User: A lysine on one strand of ribosomal protein bL21 from Ferrimicrobium is touched by both CDR1 and CDR3 of this nanobody.

Target: MYAVVDVGSKQAKVFEGRTVLVERIHALAGDEVSLRPVLFVDDDRVLARSDELARVTVRGEIVDEVKGTKVIGFRYKSKANERKHFGHRQKYTRVKITSIVAE

Starting nanobody: QVQLVESGGGSVQAGGSLRLSCAASGSTSGIFLRGWFRQAPGKEREGVAALDVGNGKRYYADSVKGRFTVSLDNAKNTVYLQMNSLKPEDTALYYCAALSVSPSFEDPLFVDIYWGQGTQVTVSA

The predicted pose of the binder on its target:
Amino acid sequence: MYAVVDVGSKQAKVFEGRTVLVERIHALAGDEVSLRPVLFVDDDRVLARSDELARVTVRGEIVDEVKGTKVIGFRYKSKANERKHFGHRQKYTRVKITSIVAE
Amino acid sequence: QVQLVESGGGSVQAGGSLRLSCAASGSTSGIFLRGWFRQAPGKEREGVAALDVGNGKRYYADSVKGRFTVSLDNAKNTVYLQMNSLKPEDTALYYCAALSVSPSFEDPLFVDIYWGQGTQVTVSA
């Protein structure tokens, strides 16, 4: 049993009891969050239609913030935009998946 | 990147059969699910059939169980949908899809979803 969920601009495959990285959520460690499912798969079914997915709940708990791999940007020198975009690291929130329930 | 190419669509009378094919090329090693979806005019896209690449388990929408069969030829990297006992309600644009775990420096469980361009199936009464 697993789900595929939105994690910002991307999707991720998630399982109960495992962690996932999502685009930064402004919340405290221990806070509960819900993740939007786009697919649900168990032994008997694959759910993908929006009315089916409305009965799927993916819940998680905020663990901590994680910085991604450093991204090195290159730009032509221009007078308008020479500032800091080199060496940026994308921030993610680590979420422990506490339940995946399909009614 | 994964490219998907469907073929086998067409027109058939009710009770007839068609076989759809979906060939995958490119970086296919991360694919964990191959599936068929369909969309009739004015309706939401719905899942029709799927195959788990790792364990071979097959899944079907209730509306097609017993009539449709999904299969995979690993040597040709091609998924098939055998459609028997076709009904006018099966008329739709059929898409194949592949779900792949993409390599990522941030999270190796990110999923890429690849779609074919679709093949039309028309079932006349």

What surrounds it?

Model: Numbering each chain sequentially, without an antibody scheme, that is the target's Lys13, on a strand with Gln11 and Ala12. CDR2 lies against the target's Val41 to Val46, and the framework meets its Ala48 to Ser50. Every structure and every effect on binding here comes from computation, not experiment.

User: Binder Leu33 grazes target Tyr2 and Leu39, and Phe110 rests on target Val7 and Lys10. Is the L33E/F110L variant predicted to hold on as well as before?

Model: No, far less well, and no reliable pose emerges. A charge beside Leu39 or the missing ring could be responsible.

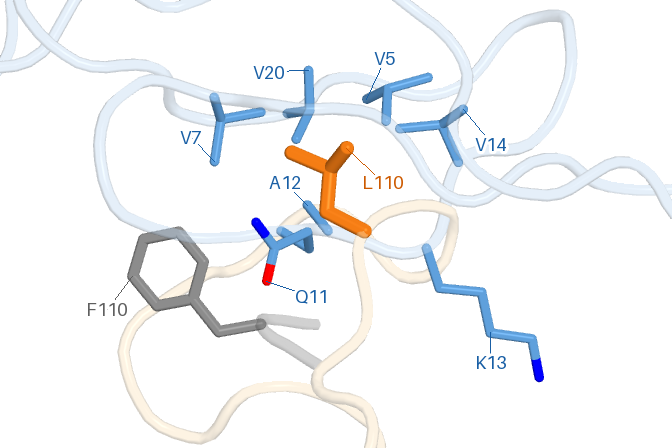
F110L overlaid on the parent pose near target Val7, Ala12 and Lys13, with the old side chain gray, the new one orange and target residues blue. Only one of the repeated predictions is pictured each time, with dashes for its possible hydrogen bonds; the description keeps to bonds found in a majority of the models.

User: Binder Lys57 hydrogen-bonds to target Asp43's backbone. Val111 nestles among target Val4, Gln11, Ala12 and Lys13, pairing backbones with Gln11. Is predicted binding impaired by K57N/V111Y?

Model: Yes, severely, and the placement becomes uncertain. Tyrosine may crowd valine's site, while asparagine gives up a positive charge beside an acidic loop.

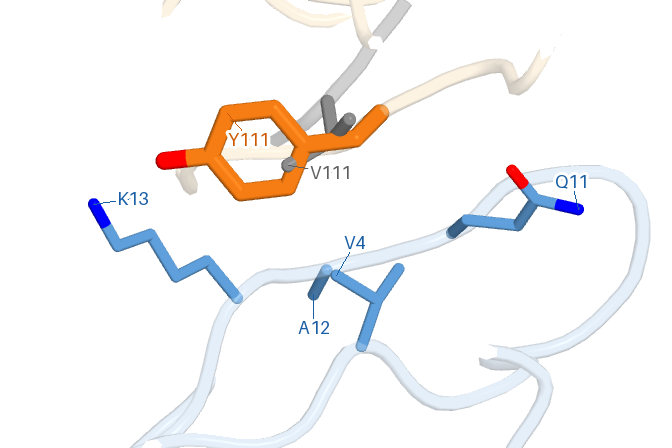
V111Y beside target Val4, Gln11, Ala12 and Lys13.

User: Binder Tyr59 lies along target Val41 to Val46, Ser104 has no steady partner, Leu109 pairs backbones with target Lys13, and Phe110 covers Val7 and Lys10. Would Y59R/S104R/L109D/F110Y be a step backward?

Model: No, a predicted step forward, and it becomes the parent sequence, the basis for further substitutions. Arg59 keeps a hydrogen bond to target Asp42's backbone and lies along Asp42, Asp43 and Asp44, which plausibly suit its charge. Tyr110 adds contact with target Ala12 and a hydrogen bond to Leu21's backbone. Asp109 preserves the pairing, and Arg104 finds no partner. The credit can't be divided.

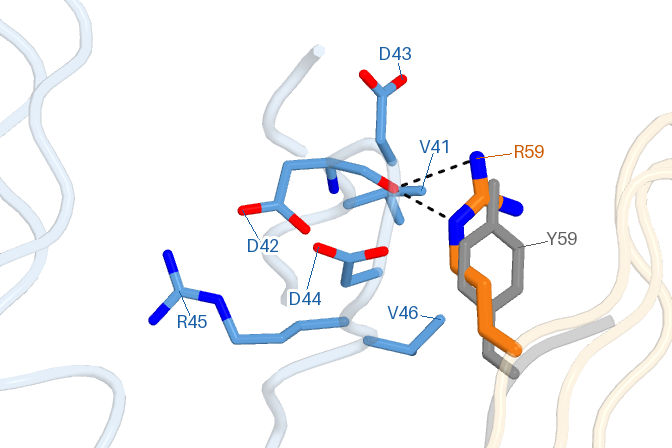
Y59R along target Val41 to Val46.

User: Neither Arg58 nor Pro108 of the binder touches the target steadily. Say we engineered in R58T/P108T: gain, loss, or no real change?

Model: A large predicted gain, making this the parent sequence. Thr108 hydrogen-bonds to target Leu21's backbone, binder Phe105 and Glu106 settle against Leu21, and Phe105 also reaches target Gly68. Unlike proline, threonine can donate hydrogen bonds, which may seat CDR3 better. Thr58 makes no lasting contact, though an indirect effect is possible.

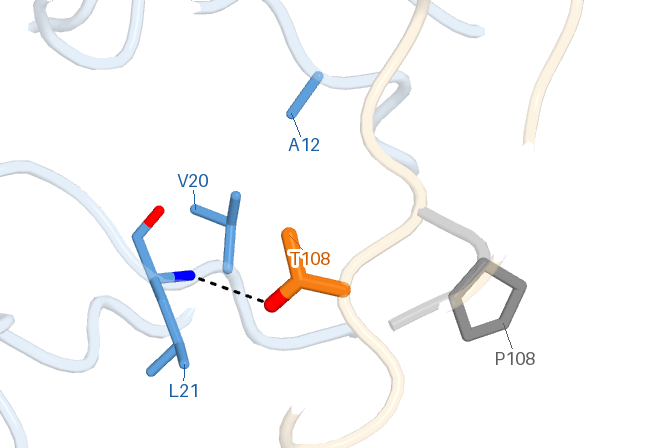
P108T near target Ala12, Val20 and Leu21, with the old binder overlaid on the new pose.

User: Binder Leu33 and Leu99 brush target Leu39, Arg59 follows the acidic loop, and Tyr110 covers target Val7 and Lys10. Rate L33Y/R59Y/L99M/Y110W: helps, hurts, or neutral?

Model: It hurts badly in the prediction, leaving no dependable pose. Larger rings at 33 and 110 might not fit, but no culprit is isolated.

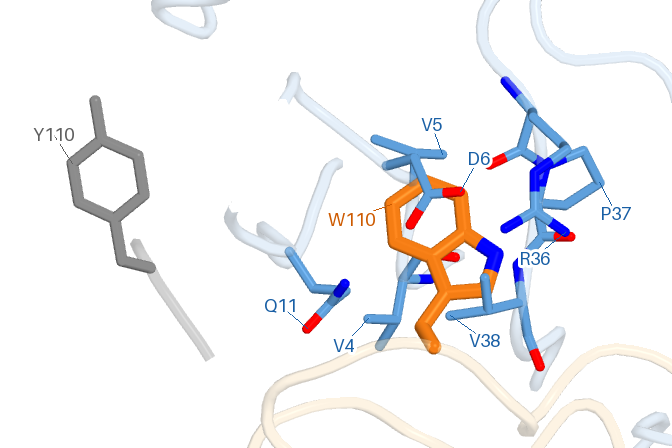
Y110W overlaid on the parent pose near target Val4, Asp6 and Gln11.

User: L33Y/D107Q/Y110E/V111A changes Leu33 and Tyr110 again, along with Asp107, which skims target Arg18, and Val111, beside target Val4. Is it expected to hold on as well?

Model: No, much less well, with no trustworthy pose. Alanine probably underfills valine's site, although the other substitutions could matter too.

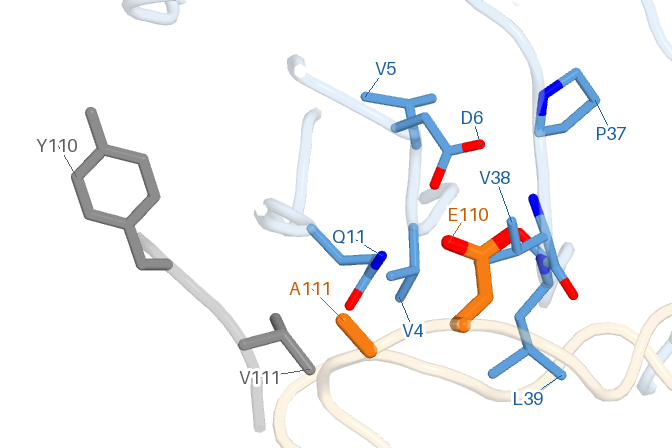
V111A/Y110E overlaid on the parent pose near target Val4, Gln11 and Leu39.

User: Binder Phe32 leans on target Tyr2 and Lys13, Leu33 grazes that same tyrosine, and Tyr110 meets target Val7 and Lys10. Is modelled binding impaired by F32L/L33F/Y110I?

Model: Yes, greatly, and the binder has no clear placement. Flat rings suit packing against lysine's long side chain, so losing them at 32 and 110 is one possible cause.

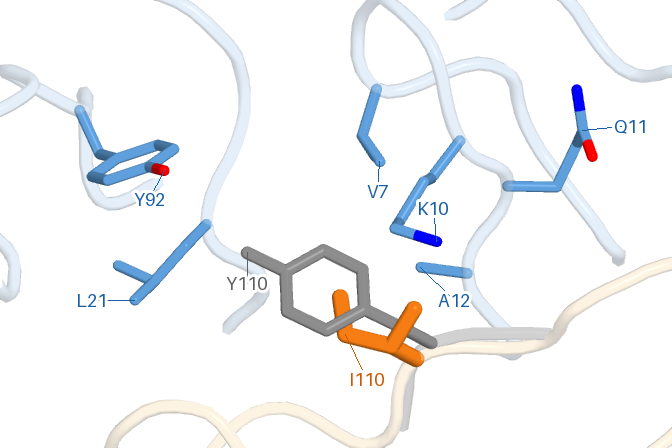
Y110I near target Val7, Lys10 and Tyr92.

User: Binder Asp109 pairs with target Lys13 and forms a salt bridge with Arg18. Arg59 spans the acidic loop, and Leu33 grazes target Tyr2. Would L33E/R59L/D109Y be a step backward?

Model: Yes, predicted binding worsens sharply. Glu33 hydrogen-bonds to Tyr2, but Leu59 touches only target Asp43 and Val46, and binder Lys57 lets go of Asp43. Tyr109 keeps the backbone pairing without the salt bridge. Leucine seems too short and nonpolar for that loop.

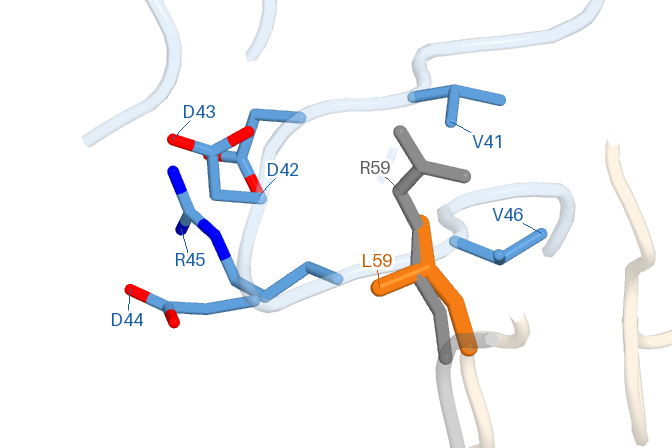
R59L along target Val41 to Val46.

User: Binder Leu99 brushes target Val4 and Leu39, Thr108 bonds to Leu21, Asp109 to Lys13 and Arg18, and Tyr110 covers Val7 and Lys10. With L99I/T108I/D109N/Y110E, gain, loss, or no real change?

Model: A predicted loss. Ile99 only grazes Leu39, and Ile108 has no steady contact. Asn109 trades Arg18 for target Thr19's backbone, while Glu110 forms a salt bridge with Lys10 but leaves Val7. Binder Phe105 and Glu106 both come off Leu21, suggesting that the new polar contacts don't repay the lost packing and threonine bond.

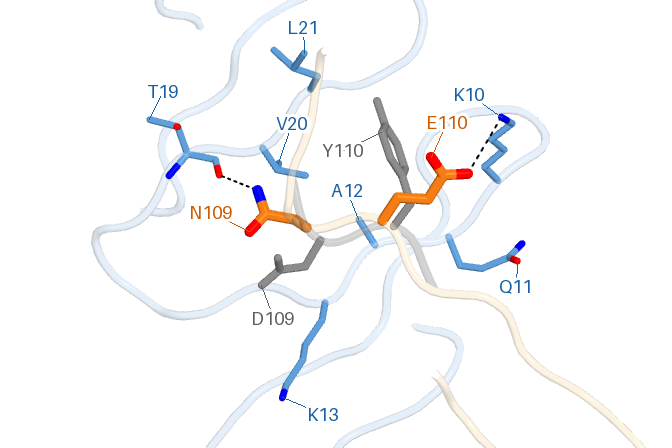
Y110E/D109N near target Lys10, Lys13 and Thr19.

User: Binder Glu106 touches target Leu21 and Val66 and forms a salt bridge with Arg94. Ser102 has no steady contact, and Arg59 and Asp109 sit as before. How does R59Y/S102D/E106P/D109G rate?

Model: It is predicted to hurt. Tyr59 lacks the bond to target Asp42, Asp102 and Pro106 engage nothing steadily, and Gly109 keeps only the backbone pairing. Losing both CDR3 salt bridges may contribute, despite added packing by Thr108 and Tyr110.

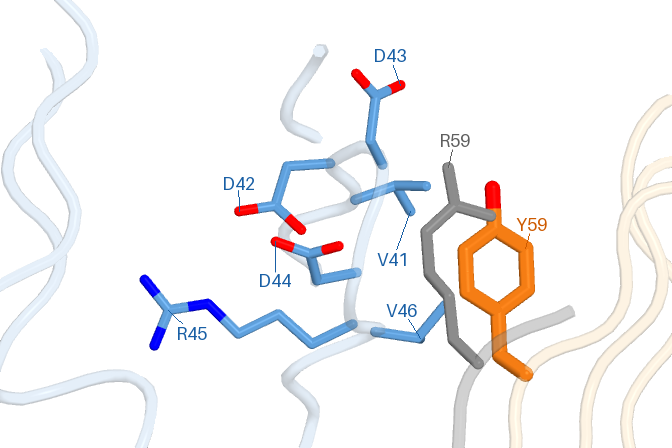
R59Y beside target Val41 to Val46.

User: Binder Phe105 lies on target Leu21 and Val66 to Gly68, Val111 sits beside Val4, and Leu33 and Leu99 skim Leu39. Is L33V/L99E/F105W/V111N predicted to hold on as well?

Model: No, far less well, and no convincing pose remains. Glu99 and Asn111 would bring polar groups against hydrophobic side chains, a plausible cost.

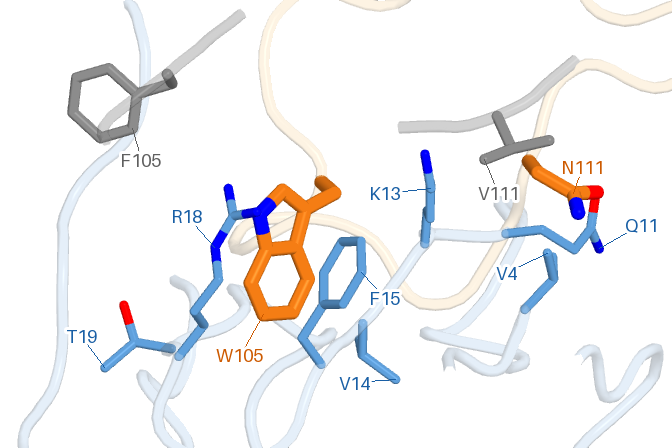
F105W/V111N overlaid on the parent pose near target Val4, Gln11 and Lys13.

User: Binder Leu99 only brushes target Val4 and Leu39, Val101 has no steady partner, and Asp107 skims target Arg18. Is computed binding impaired by L99F/V101L/D107E?

Model: Not at all; it's enhanced, and this becomes the parent sequence. Phe99 packs against Leu39, and Leu101 grazes target Lys13. Glu107 hydrogen-bonds to target Thr19 and forms a salt bridge with Arg94, which binder Glu106 releases. The longer side chains probably close gaps.

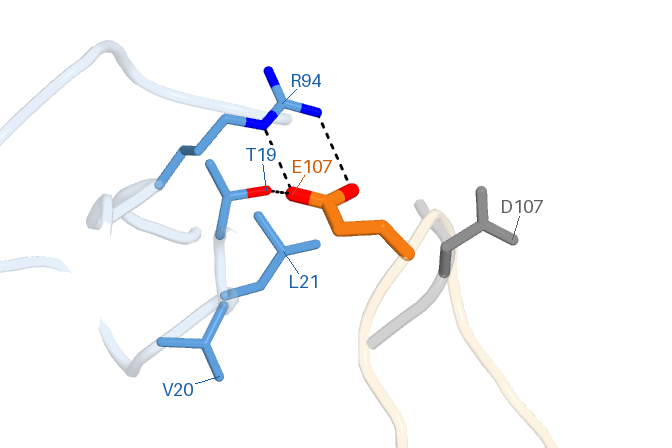
D107E near target Thr19, Leu21 and Arg94.

User: Binder Glu106 now rests on target Leu21, and Val111 still sits among Val4 and Gln11 to Lys13. Would E106W/V111K be a step backward?

Model: Yes, a big one in the prediction, with no reliable pose. Lysine may be too long and charged for valine's place, though tryptophan's bulk could also interfere.

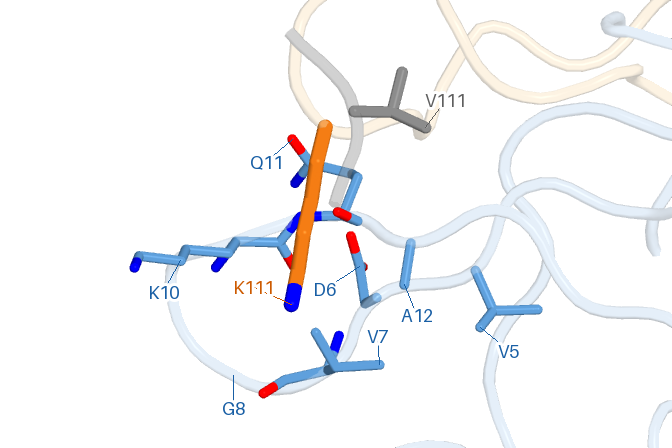
V111K overlaid on the parent pose near target Val7, Lys10 and Gln11.

User: Binder Phe99 presses on target Leu39, while Glu107 engages Thr19 and Arg94. Say we introduced F99Q/E107D: gain, loss, or no real change?

Model: A large predicted loss. Gln99 merely brushes target Val4 and Leu39, and Asp107 hardly reaches Arg94. The binder shifts, losing framework contacts with target Ala48, Arg49 and Ser50. Aspartate keeps the charge, so reach seems to matter at 107, though its effect can't be separated from the lost ring.

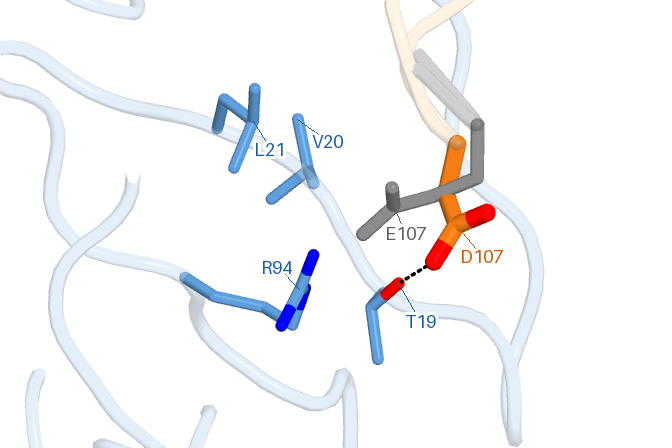
E107D near target Thr19 and Arg94.

User: Binder Glu107 holds target Thr19 and Arg94, Thr108 bonds to Leu21, and Tyr110 covers Val7 and Lys10. Rate E107N/T108V/Y110F.

Model: It hurts predicted binding a great deal. Asn107 only skims Leu21, while Val108 packs there without a hydrogen bond. Phe110 keeps its neighbors and adds target Tyr92, but binder Arg104 comes near the like-charged Lys10. Valine is about threonine's size, so lost polar bonds at 107 and 108 look the likelier cause.

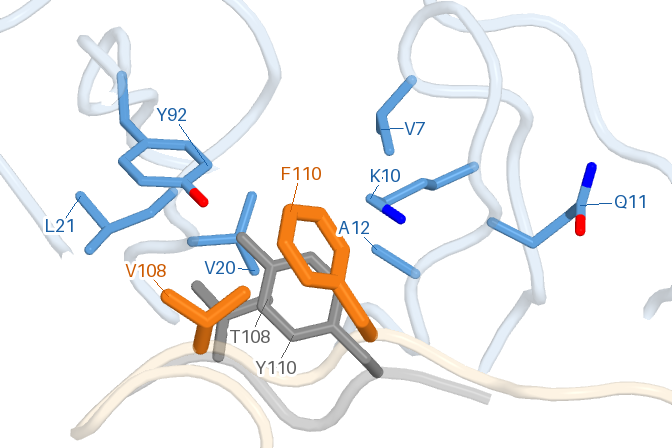
Y110F/T108V near target Val7, Lys10, Leu21 and Tyr92.

User: Binder Arg59 bonds to target Asp42, Phe99 packs against Leu39, Leu101 grazes Lys13, and Glu106 touches Leu21. Is R59Y/F99L/L101F/E106P expected to hold on as well?

Model: No, much less well. Phe101 packs against Lys13, but Tyr59 lacks the Asp42 bond, Leu99 makes only light contact, and Pro106 makes none steadily. Binder Phe105 leaves target Leu21, Gly68 and Tyr92 for Lys10, so proline may be reshaping CDR3.

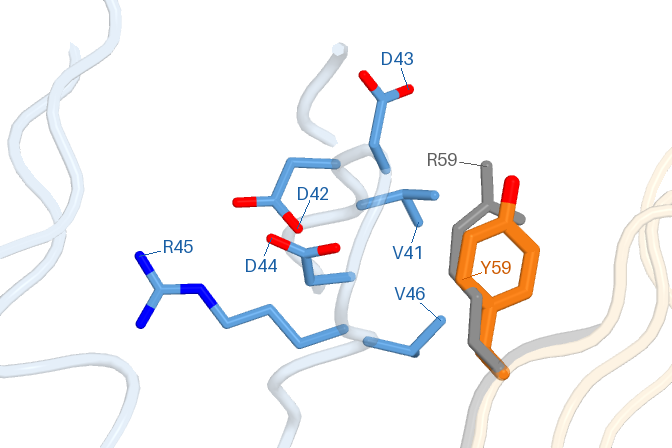
R59Y next to target Val41 to Val46.

User: Which design comes out best?

Model: The one carrying R58T/Y59R/L99F/V101L/S104R/D107E/P108T/L109D/F110Y. Its predicted binding is far better than the start's and its modelled interface is confident, although real binding is unknown.

Final sequence: QVQLVESGGGSVQAGGSLRLSCAASGSTSGIFLRGWFRQAPGKEREGVAALDVGNGKTRYADSVKGRFTVSLDNAKNTVYLQMNSLKPEDTALYYCAAFSLSPRFEETDYVDIYWGQGTQVTVSA

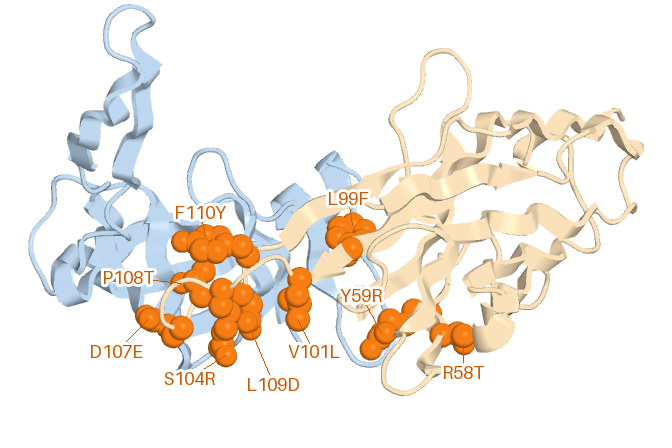
The final complex, with the target pale blue, the binder pale orange and side chains that differ from the start as orange spheres.

User: What does this target want from a binder?

Model: The predictions favor a CDR3 that pairs backbones with target Gln11 and Lys13 through binder positions 111 and 109. They favor compact, hydrophobic valine at 111, tyrosine at 110 over target Val7 and Lys10, threonine at 108 for Leu21's backbone, and glutamate at 107, long enough for Thr19 and Arg94. Binder phenylalanines at 32, 99 and 105 cover target Tyr2, Leu39 and Leu21, respectively.

In CDR2, they favor long, positive side chains at 57 and 59 against the acidic loop, while framework Phe37, Glu44 and Glu46 meet target Ala48, Ser50 and Arg49.

They disfavor replacing binder Val111 or Leu33, proline at 106, a shorter side chain at 107, and losing the hydroxyl at 108. Substitutions always come in groups here, so each preference is an inference.